Client: A tryptophan stands out in a loop at this site, beside a run of strands. The target is a reverse transcriptase/retrotransposon-derived RNase H-like domain-containing protein from Phytophthora rubi, and the binder is a nanobody, numbered sequentially.

Target: MIWKGQENLDLRWIRAHKSFAKLKQKVAPTPILRHFQPELQPMVVVYANDWAISAALMQEHDAVFHPVMFASRTLKSNELNYGIVEKEVLALLQVLDLGHNLLVGREIKVLARYSTLAW

Starting binder: EVQLVESGGGLVQPGGSLRLSCAASGRTSGILEMGWFRQAPGKGRELVASIVWNSGNTYYPDSVEGRFTISRDNAKRMVYLQMNSLRAEDTAVYYCAALAVGYDGFFKDYWGQGTQVTVSS

Modelled complex:
Amino acid sequence: MIWKGQENLDLRWIRAHKSFAKLKQKVAPTPILRHFQPELQPMVVVYANDWAISAALMQEHDAVFHPVMFASRTLKSNELNYGIVEKEVLALLQVLDLGHNLLVGREIKVLARYSTLAW
Amino acid sequence: EVQLVESGGGLVQPGGSLRLSCAASGRTSGILEMGWFRQAPGKGRELVASIVWNSGNTYYPDSVEGRFTISRDNAKRMVYLQMNSLRAEDTAVYYCAALAVGYDGFFKDYWGQGTQVTVSS
Repeated sequence: MIWKGQENLDLRWIRAHKSFAKLKQKVAPTPILRHFQPELQPMVVVYANDWAISAALMQEHDAVFHPVMFASRTLKSNELNYGIVEKEVLALLQVLDLGHNLLVGREIKVLARYSTLAW
Repeated sequence: EVQLVESGGGLVQPGGSLRLSCAASGRTSGILEMGWFRQAPGKGRELVASIVWNSGNTYYPDSVEGRFTISRDNAKRMVYLQMNSLRAEDTAVYYCAALAVGYDGFFKDYWGQGTQVTVSS
């Protein structure tokens, strides 16, 4: 159980990021990855649907969020019936594992797609 | 936007084979993962194969493993489902799906219209 990691989750961040999509819609026609910058706070955007989980590690530079890495995988048979919140947690764990060397010891903000559902 | 168009469905006898094709068009550079789903009458939609685009890692549920094979052709922006040793219970509408990320960093699902596969003697 990773109770210490929950202190790095800021659910208020989820509600604030509707305007992020509106502002960044014209940035580029294809995703362009930037190198990780240690001085910038990492943000993780998670996504889950009925069959897959995905996440993006992002950083804000000059008021614009840029992706640093993406991860995606198919849900396992025993994960398909999980609730959407559980699937989003799996997506977060995927990117924390993949980006471990970049993220260790850092405060991480998390944006979940379903922030609009309860908030 | 990504558009997906399936083809290759039809009527086949038990034990037979079919190959489904899914053509992806539009902004396909953001595709992260693709899959094939099926929905039989009165049942929910189920995943039957998927492929992570960059790694090529594939997934199959137990019900089709060893019989179905997903593959891709990056140059043609095509994904295929080879279905062998077909059984009556494989009868369903088959859908191609893509998980993609847009240029603003947001994730989206895309689905095709479906193609009917009927396995009957």

What evidence do we have?

Consultant: Every structure and binding outcome here is computed, with no measured affinity behind it. Each design is compared with the baseline, the best one so far.

Client: Take phenylalanine in place of Glu33 in CDR1, with valine in place of Leu99 in CDR3. Glu33 hydrogen-bonds to the target's Ser72 and Thr74, Leu99 rests on its Tyr47, and both touch its Trp51. What's the predicted effect on binding?

Consultant: Negative, so the baseline stays. No reliable pose emerges. Phenylalanine cannot make glutamate's hydrogen bonds and valine has less reach, so either could be responsible.

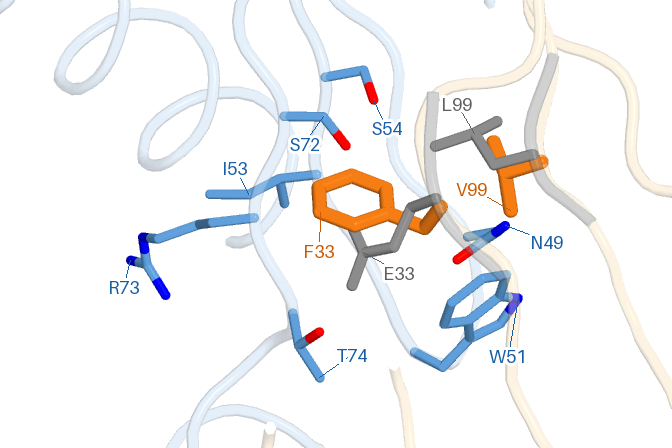
Phenylalanine at 33 and valine at 99, laid onto the baseline's pose near Trp51, Ser72 and Thr74, with old side chains gray, new ones orange and target residues blue. Throughout, dashed lines are the polar contacts of just the one model drawn; a bond that most other predictions lack is treated as absent in the text.

Client: In CDR3, Tyr103 lies against the target's Pro29, and Gly105 grazes its Met58. Does glycine in place of Tyr103, with alanine in place of Gly105, sacrifice binding strength?

Consultant: No, predicted strength improves, and both edits carry forward. Gly103 only brushes the target, but Ala105 settles against its Val27 and Met58, and the binder's Phe106 reaches its Lys24. The added methyl may fill a small hydrophobic gap, though the edits aren't separated.

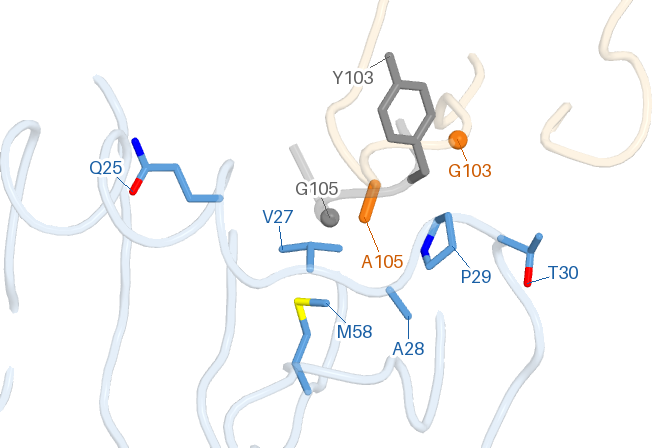
Glycine at 103 and alanine at 105, with the target's Val27, Pro29 and Met58.

Client: Leu99 touches the target's Tyr47 and Trp51, and Phe106 its Phe20, Leu23 and Lys24. Is the binder improved by isoleucine in place of Leu99 and glutamine in place of Phe106?

Consultant: It appears so in the predictions, and this becomes the baseline. Ile99 keeps both aromatic partners, while Gln106 has no consistent contact. The binder's Ala105 gains the target's Val45, and Glu33 packs less against Thr74. The contacts don't readily explain the gain.

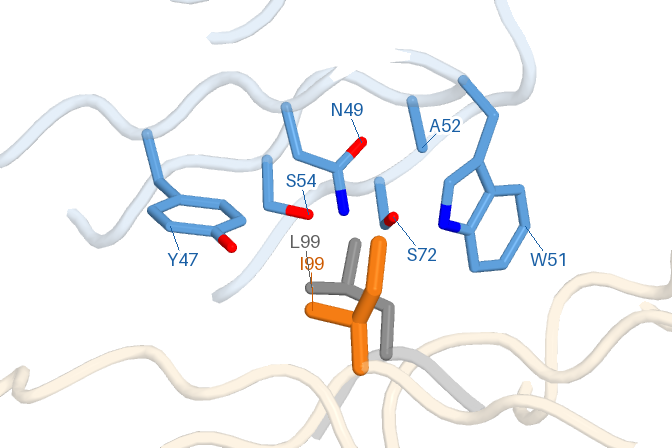
Isoleucine at 99, with the target's Tyr47 and Trp51.

Client: Ile99 now sits against those rings, Tyr47 and Trp51. With aspartate in place of Ile99, which way does binding move?

Consultant: Sharply downward in the model, so isoleucine stays. The binder finds no dependable pose. Burying a carboxylate against aromatic rings probably costs hydration while giving up hydrophobic packing.

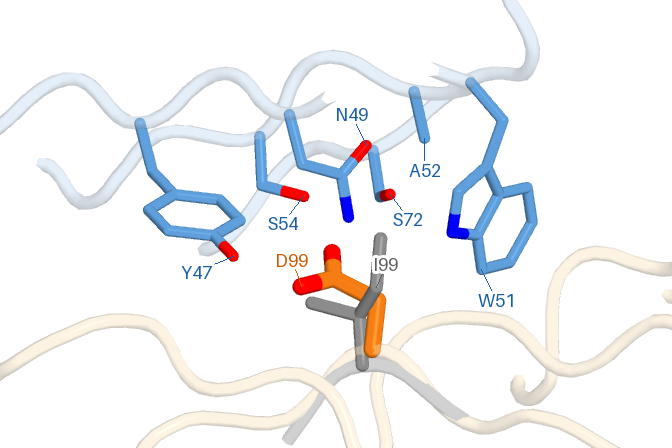
Aspartate at 99, laid onto the baseline's pose near the target's Tyr47 and Trp51.

Client: Glu33 hydrogen-bonds along the target's Ser72 to Thr74, and Ala105 touches its Val45 and Met58. How would you describe the impact of serine in place of Glu33 and tryptophan in place of Ala105?

Consultant: Most likely very negative, and neither is kept. The pose becomes uncertain. Serine may be too short for that network, tryptophan too bulky for alanine's space, or both.

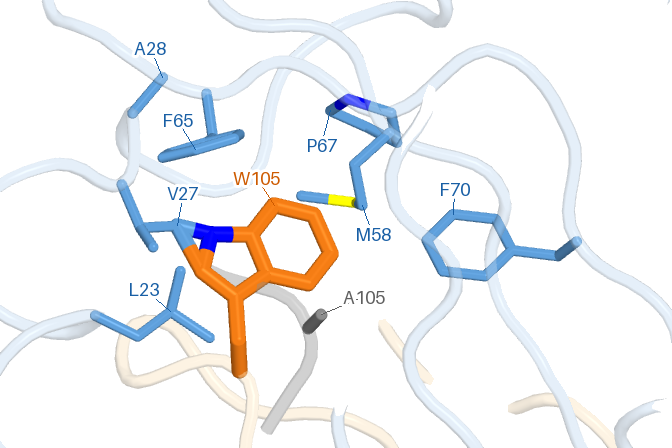
Tryptophan at 105, with the target's Val27, Met58 and Phe70.

Client: Val101 in CDR3 leans on the target's Phe70. What's the effect of leucine in place of Val101?

Consultant: Positive, as computed, and leucine carries forward. It lightly touches the target's Val27, Ala56, Met58 and Phe70. The binder's Gly103 gains a backbone hydrogen bond with Val27, Arg27 bonds to the target's Ala28 backbone, and Ser29 meets its Pro31. The binder's Ala105 loses its packing and Tyr59 its bond to the target's Ser77. The longer side chain may reseat the loops.

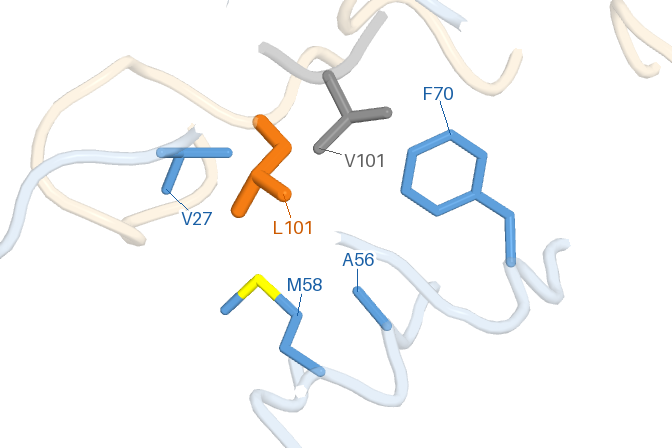
Leucine at 101, with the target's Val27, Ala56, Met58 and Phe70.

Client: Leu101 skims that hydrophobic patch, and Glu33 still bonds to the target's Ser72 through Thr74. Is strength sacrificed by aspartate in place of Glu33 and valine in place of Leu101?

Consultant: Yes, a great deal of predicted strength, so the baseline holds. No convincing pose remains. Earlier designs dock with Val101, which casts suspicion on aspartate: it keeps the charge but is one carbon shorter.

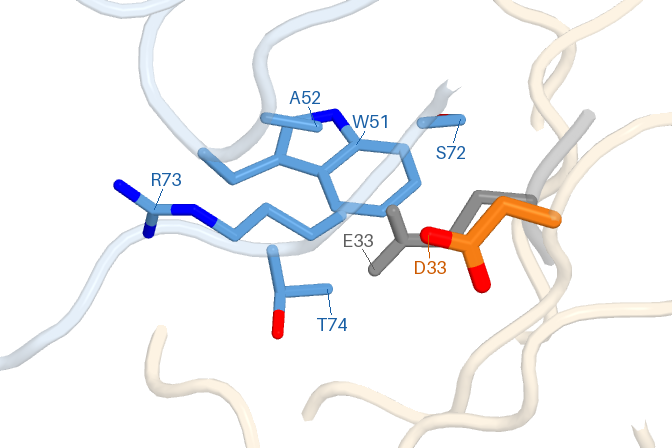
Aspartate at 33, with the target's Trp51, Ser72, Arg73 and Thr74.

Client: Leu32 in CDR1 lies on the target's Phe70 and Ser72. Does valine in place of Leu32 improve the binder?

Consultant: It appears so; modelled binding improves, and valine joins the baseline. It keeps the same partners, while the binder's Asp109 loses packing against the target's Tyr47. A compact side chain may fit more easily, but the contacts don't show why.

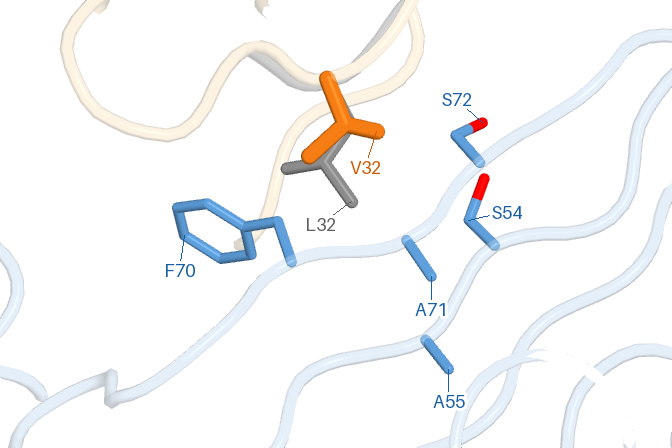
Valine at 32, with the target's Phe70 and Ser72.

Client: Glu33 bonds to the target's Ser72 and Thr74, including the Arg73 and Thr74 backbone, and Ile99 touches its Tyr47 and Trp51. Which direction does binding take with glutamine in place of Glu33 and leucine in place of Ile99?

Consultant: Downward: predicted binding deteriorates, and both are dropped. Gln33 loses the Thr74 backbone bond, and Leu99 loses Trp51. An amide has one fewer accepting oxygen than a carboxylate, which may matter, but either edit could contribute.

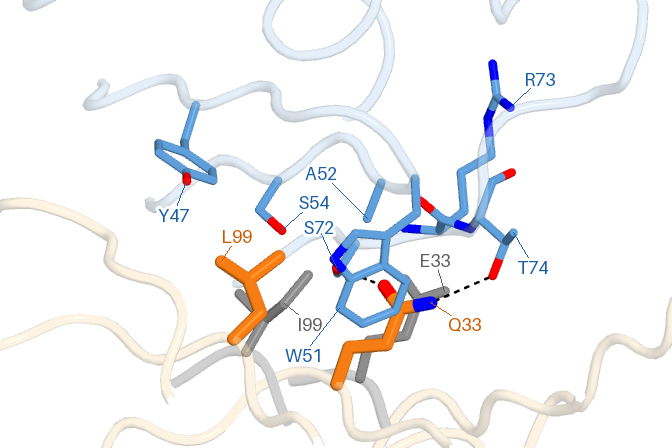
Glutamine at 33 and leucine at 99, with the target's Tyr47, Trp51 and Thr74.

Client: Ser29 in CDR1 touches the target's Pro31. Phe107 in CDR3 covers its Val45, Tyr47 and Ser54 through Ala56. What impact do you expect from valine in place of Ser29 and glutamate in place of Phe107?

Consultant: Strongly negative, most likely, leaving the baseline unchanged. There is no trustworthy pose. A charge on that largely nonpolar strand surface is the likelier cause, though valine isn't cleared.

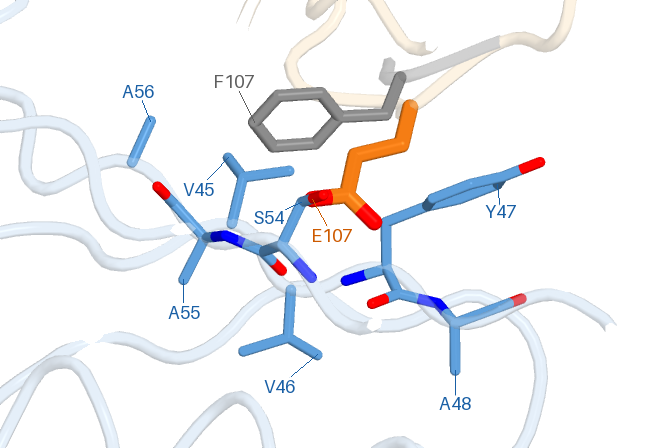
Glutamate at 107, laid onto the baseline's pose near the target's Val45, Tyr47 and Ala56.

Client: Tyr59 in CDR2 rests on the target's Thr74. What's the effect of alanine in place of Tyr59?

Consultant: Neutral, by prediction, so tyrosine stays. Alanine still touches Thr74, although the binder's Leu47 loses the target's Trp51. The ring seems to contribute little.

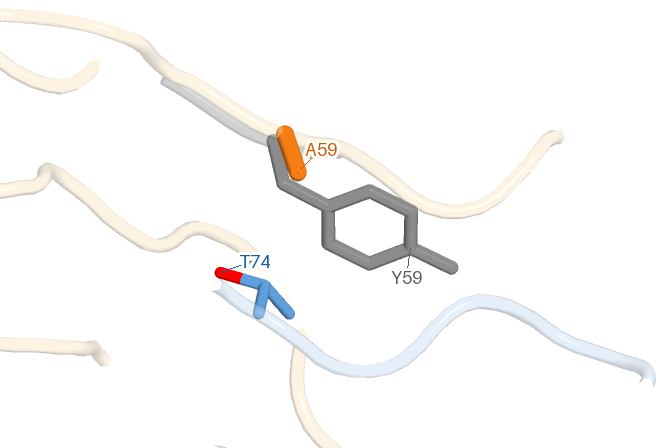
Alanine at 59, with the target's Thr74.

Client: Ser29 meets the target's Pro31, and Val32 its Phe70 and Ser72. Does asparagine in place of Ser29, with lysine in place of Val32, sacrifice strength?

Consultant: Yes, predicted strength falls steeply, and neither is adopted. Asn29 merely grazes the target's Pro29, Lys32 keeps only Phe70, and the binder's Arg27 loses its bond to Ala28. Either larger, polar side chain may push CDR1 out of position.

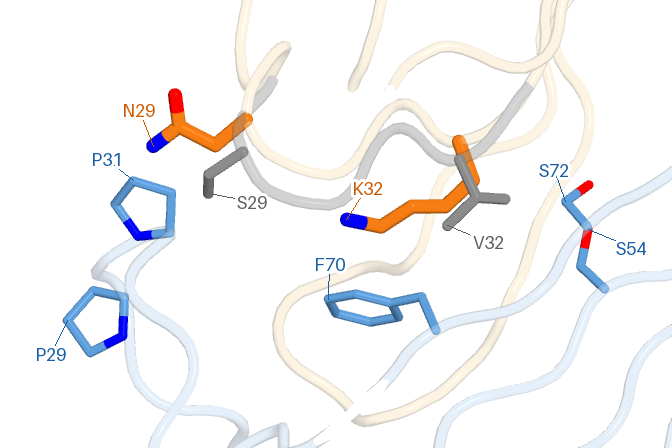
Asparagine at 29 and lysine at 32, with the target's Pro29, Pro31, Phe70 and Ser72.

Client: Gly103 shares a backbone hydrogen bond with the target's Val27. Is the binder improved by tyrosine in place of Gly103?

Consultant: It appears not; computed binding is about the same, and glycine stays. Tyrosine trades that bond for packing on the target's Pro29, perhaps an even exchange.

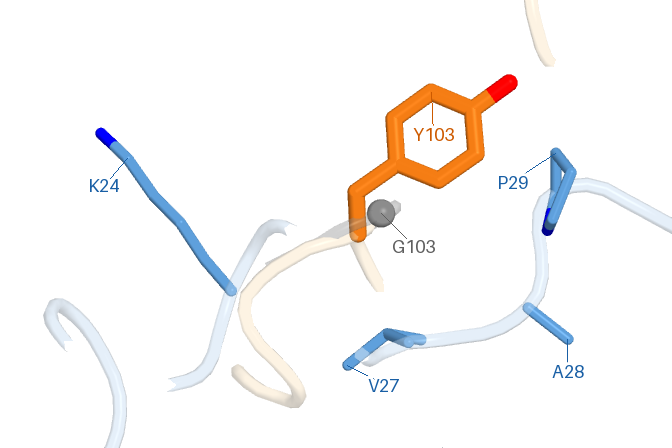
Tyrosine at 103, with the target's Val27 and Pro29.

Client: Starting from that same backbone bond to Val27, which way does asparagine in place of Gly103 move binding?

Consultant: The model shows no real change, so glycine remains. Asparagine keeps the bond, which needs no particular side chain.

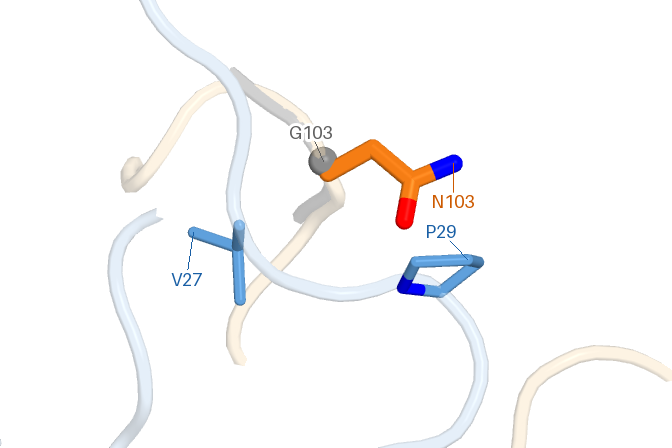
Asparagine at 103, with the target's Val27 and Pro29.

Client: Glu33 holds its network along the target's Ser72 to Thr74, and Val52 in CDR2 touches Ser72. How would you describe the impact of tyrosine in place of Glu33 and serine in place of Val52?

Consultant: Negative, most likely, and the baseline stands. Tyr33 packs broadly but keeps only the Thr74 backbone bond. Ser52 makes no lasting contact, and the binder's Val32 loses Ser72, though Ser29 gains a bond to the target's Pro29 backbone. Added packing apparently cannot repay the combined losses.

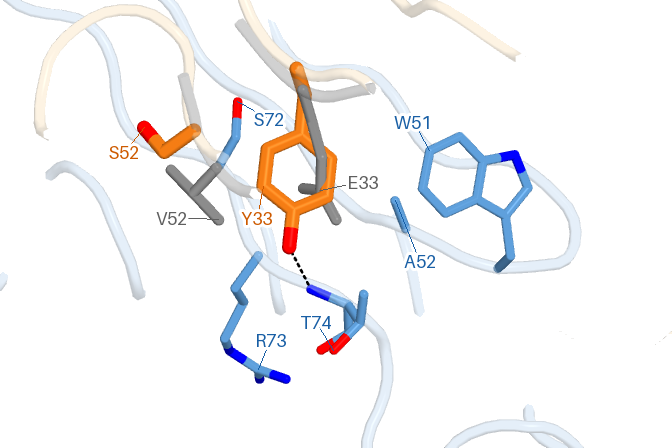
Tyrosine at 33 and serine at 52, with the target's Trp51, Ser72 and Thr74.

Client: Ile99 packs against the target's Tyr47 and Trp51, while Ala105 just brushes its Val27 and Val45. What's the effect of tryptophan in place of Ile99 and tryptophan in place of Ala105?

Consultant: Negative, with a large predicted loss, so neither is kept. No credible pose forms. Crowding by either indole is plausible.

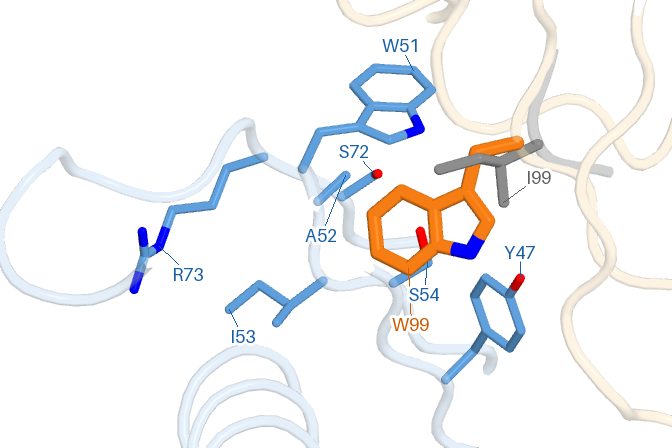
Tryptophan at 99, laid onto the baseline's pose near the target's Tyr47 and Trp51.

Client: Which design comes out best?

Consultant: The one carrying Val32, Ile99, Leu101, Gly103, Ala105 and Gln106. It is predicted to bind far better than the start, with a confidently modelled interface.

Final binder: EVQLVESGGGLVQPGGSLRLSCAASGRTSGIVEMGWFRQAPGKGRELVASIVWNSGNTYYPDSVEGRFTISRDNAKRMVYLQMNSLRAEDTAVYYCAAIALGGDAQFKDYWGQGTQVTVSS

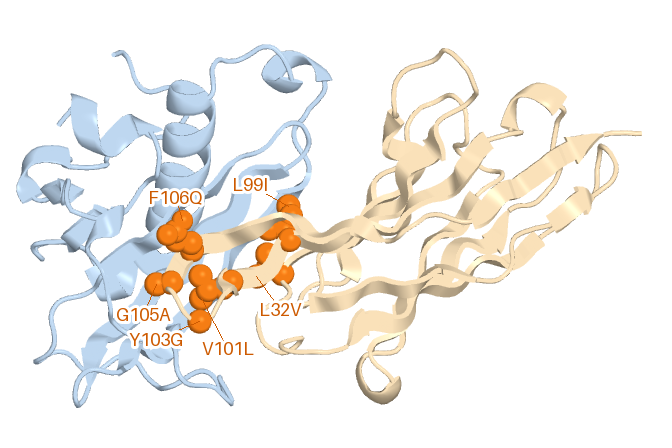
The final complex, with the target pale blue, the binder pale orange and side chains that differ from the start as orange spheres.

Client: So what does this target want from a binder?

Consultant: The predictions favor hydrophobic cover for its Trp51, Tyr47 and neighboring strands. Binder position 99 suits isoleucine against those two rings, and Phe107 covers the strand face. Leucine at 101 reaches the target's Met58 and Phe70, and compact valine at 32 fits against Phe70 and Ser72.

They also favor glutamate at 33, hydrogen-bonding along the target's Ser72 to Thr74. Every design replacing it fares worse, though each carries a second edit. In the final model, the binder's Asp109 bonds to the target's Tyr47 and Asn49, and Gln106 to its Arg113. Binder positions 59 and 103 look tolerant.

Avoid aspartate at 99. On the weaker evidence of paired edits, also avoid charge at 32 or 107, tryptophan at 99 or 105, and a shorter side chain at 33.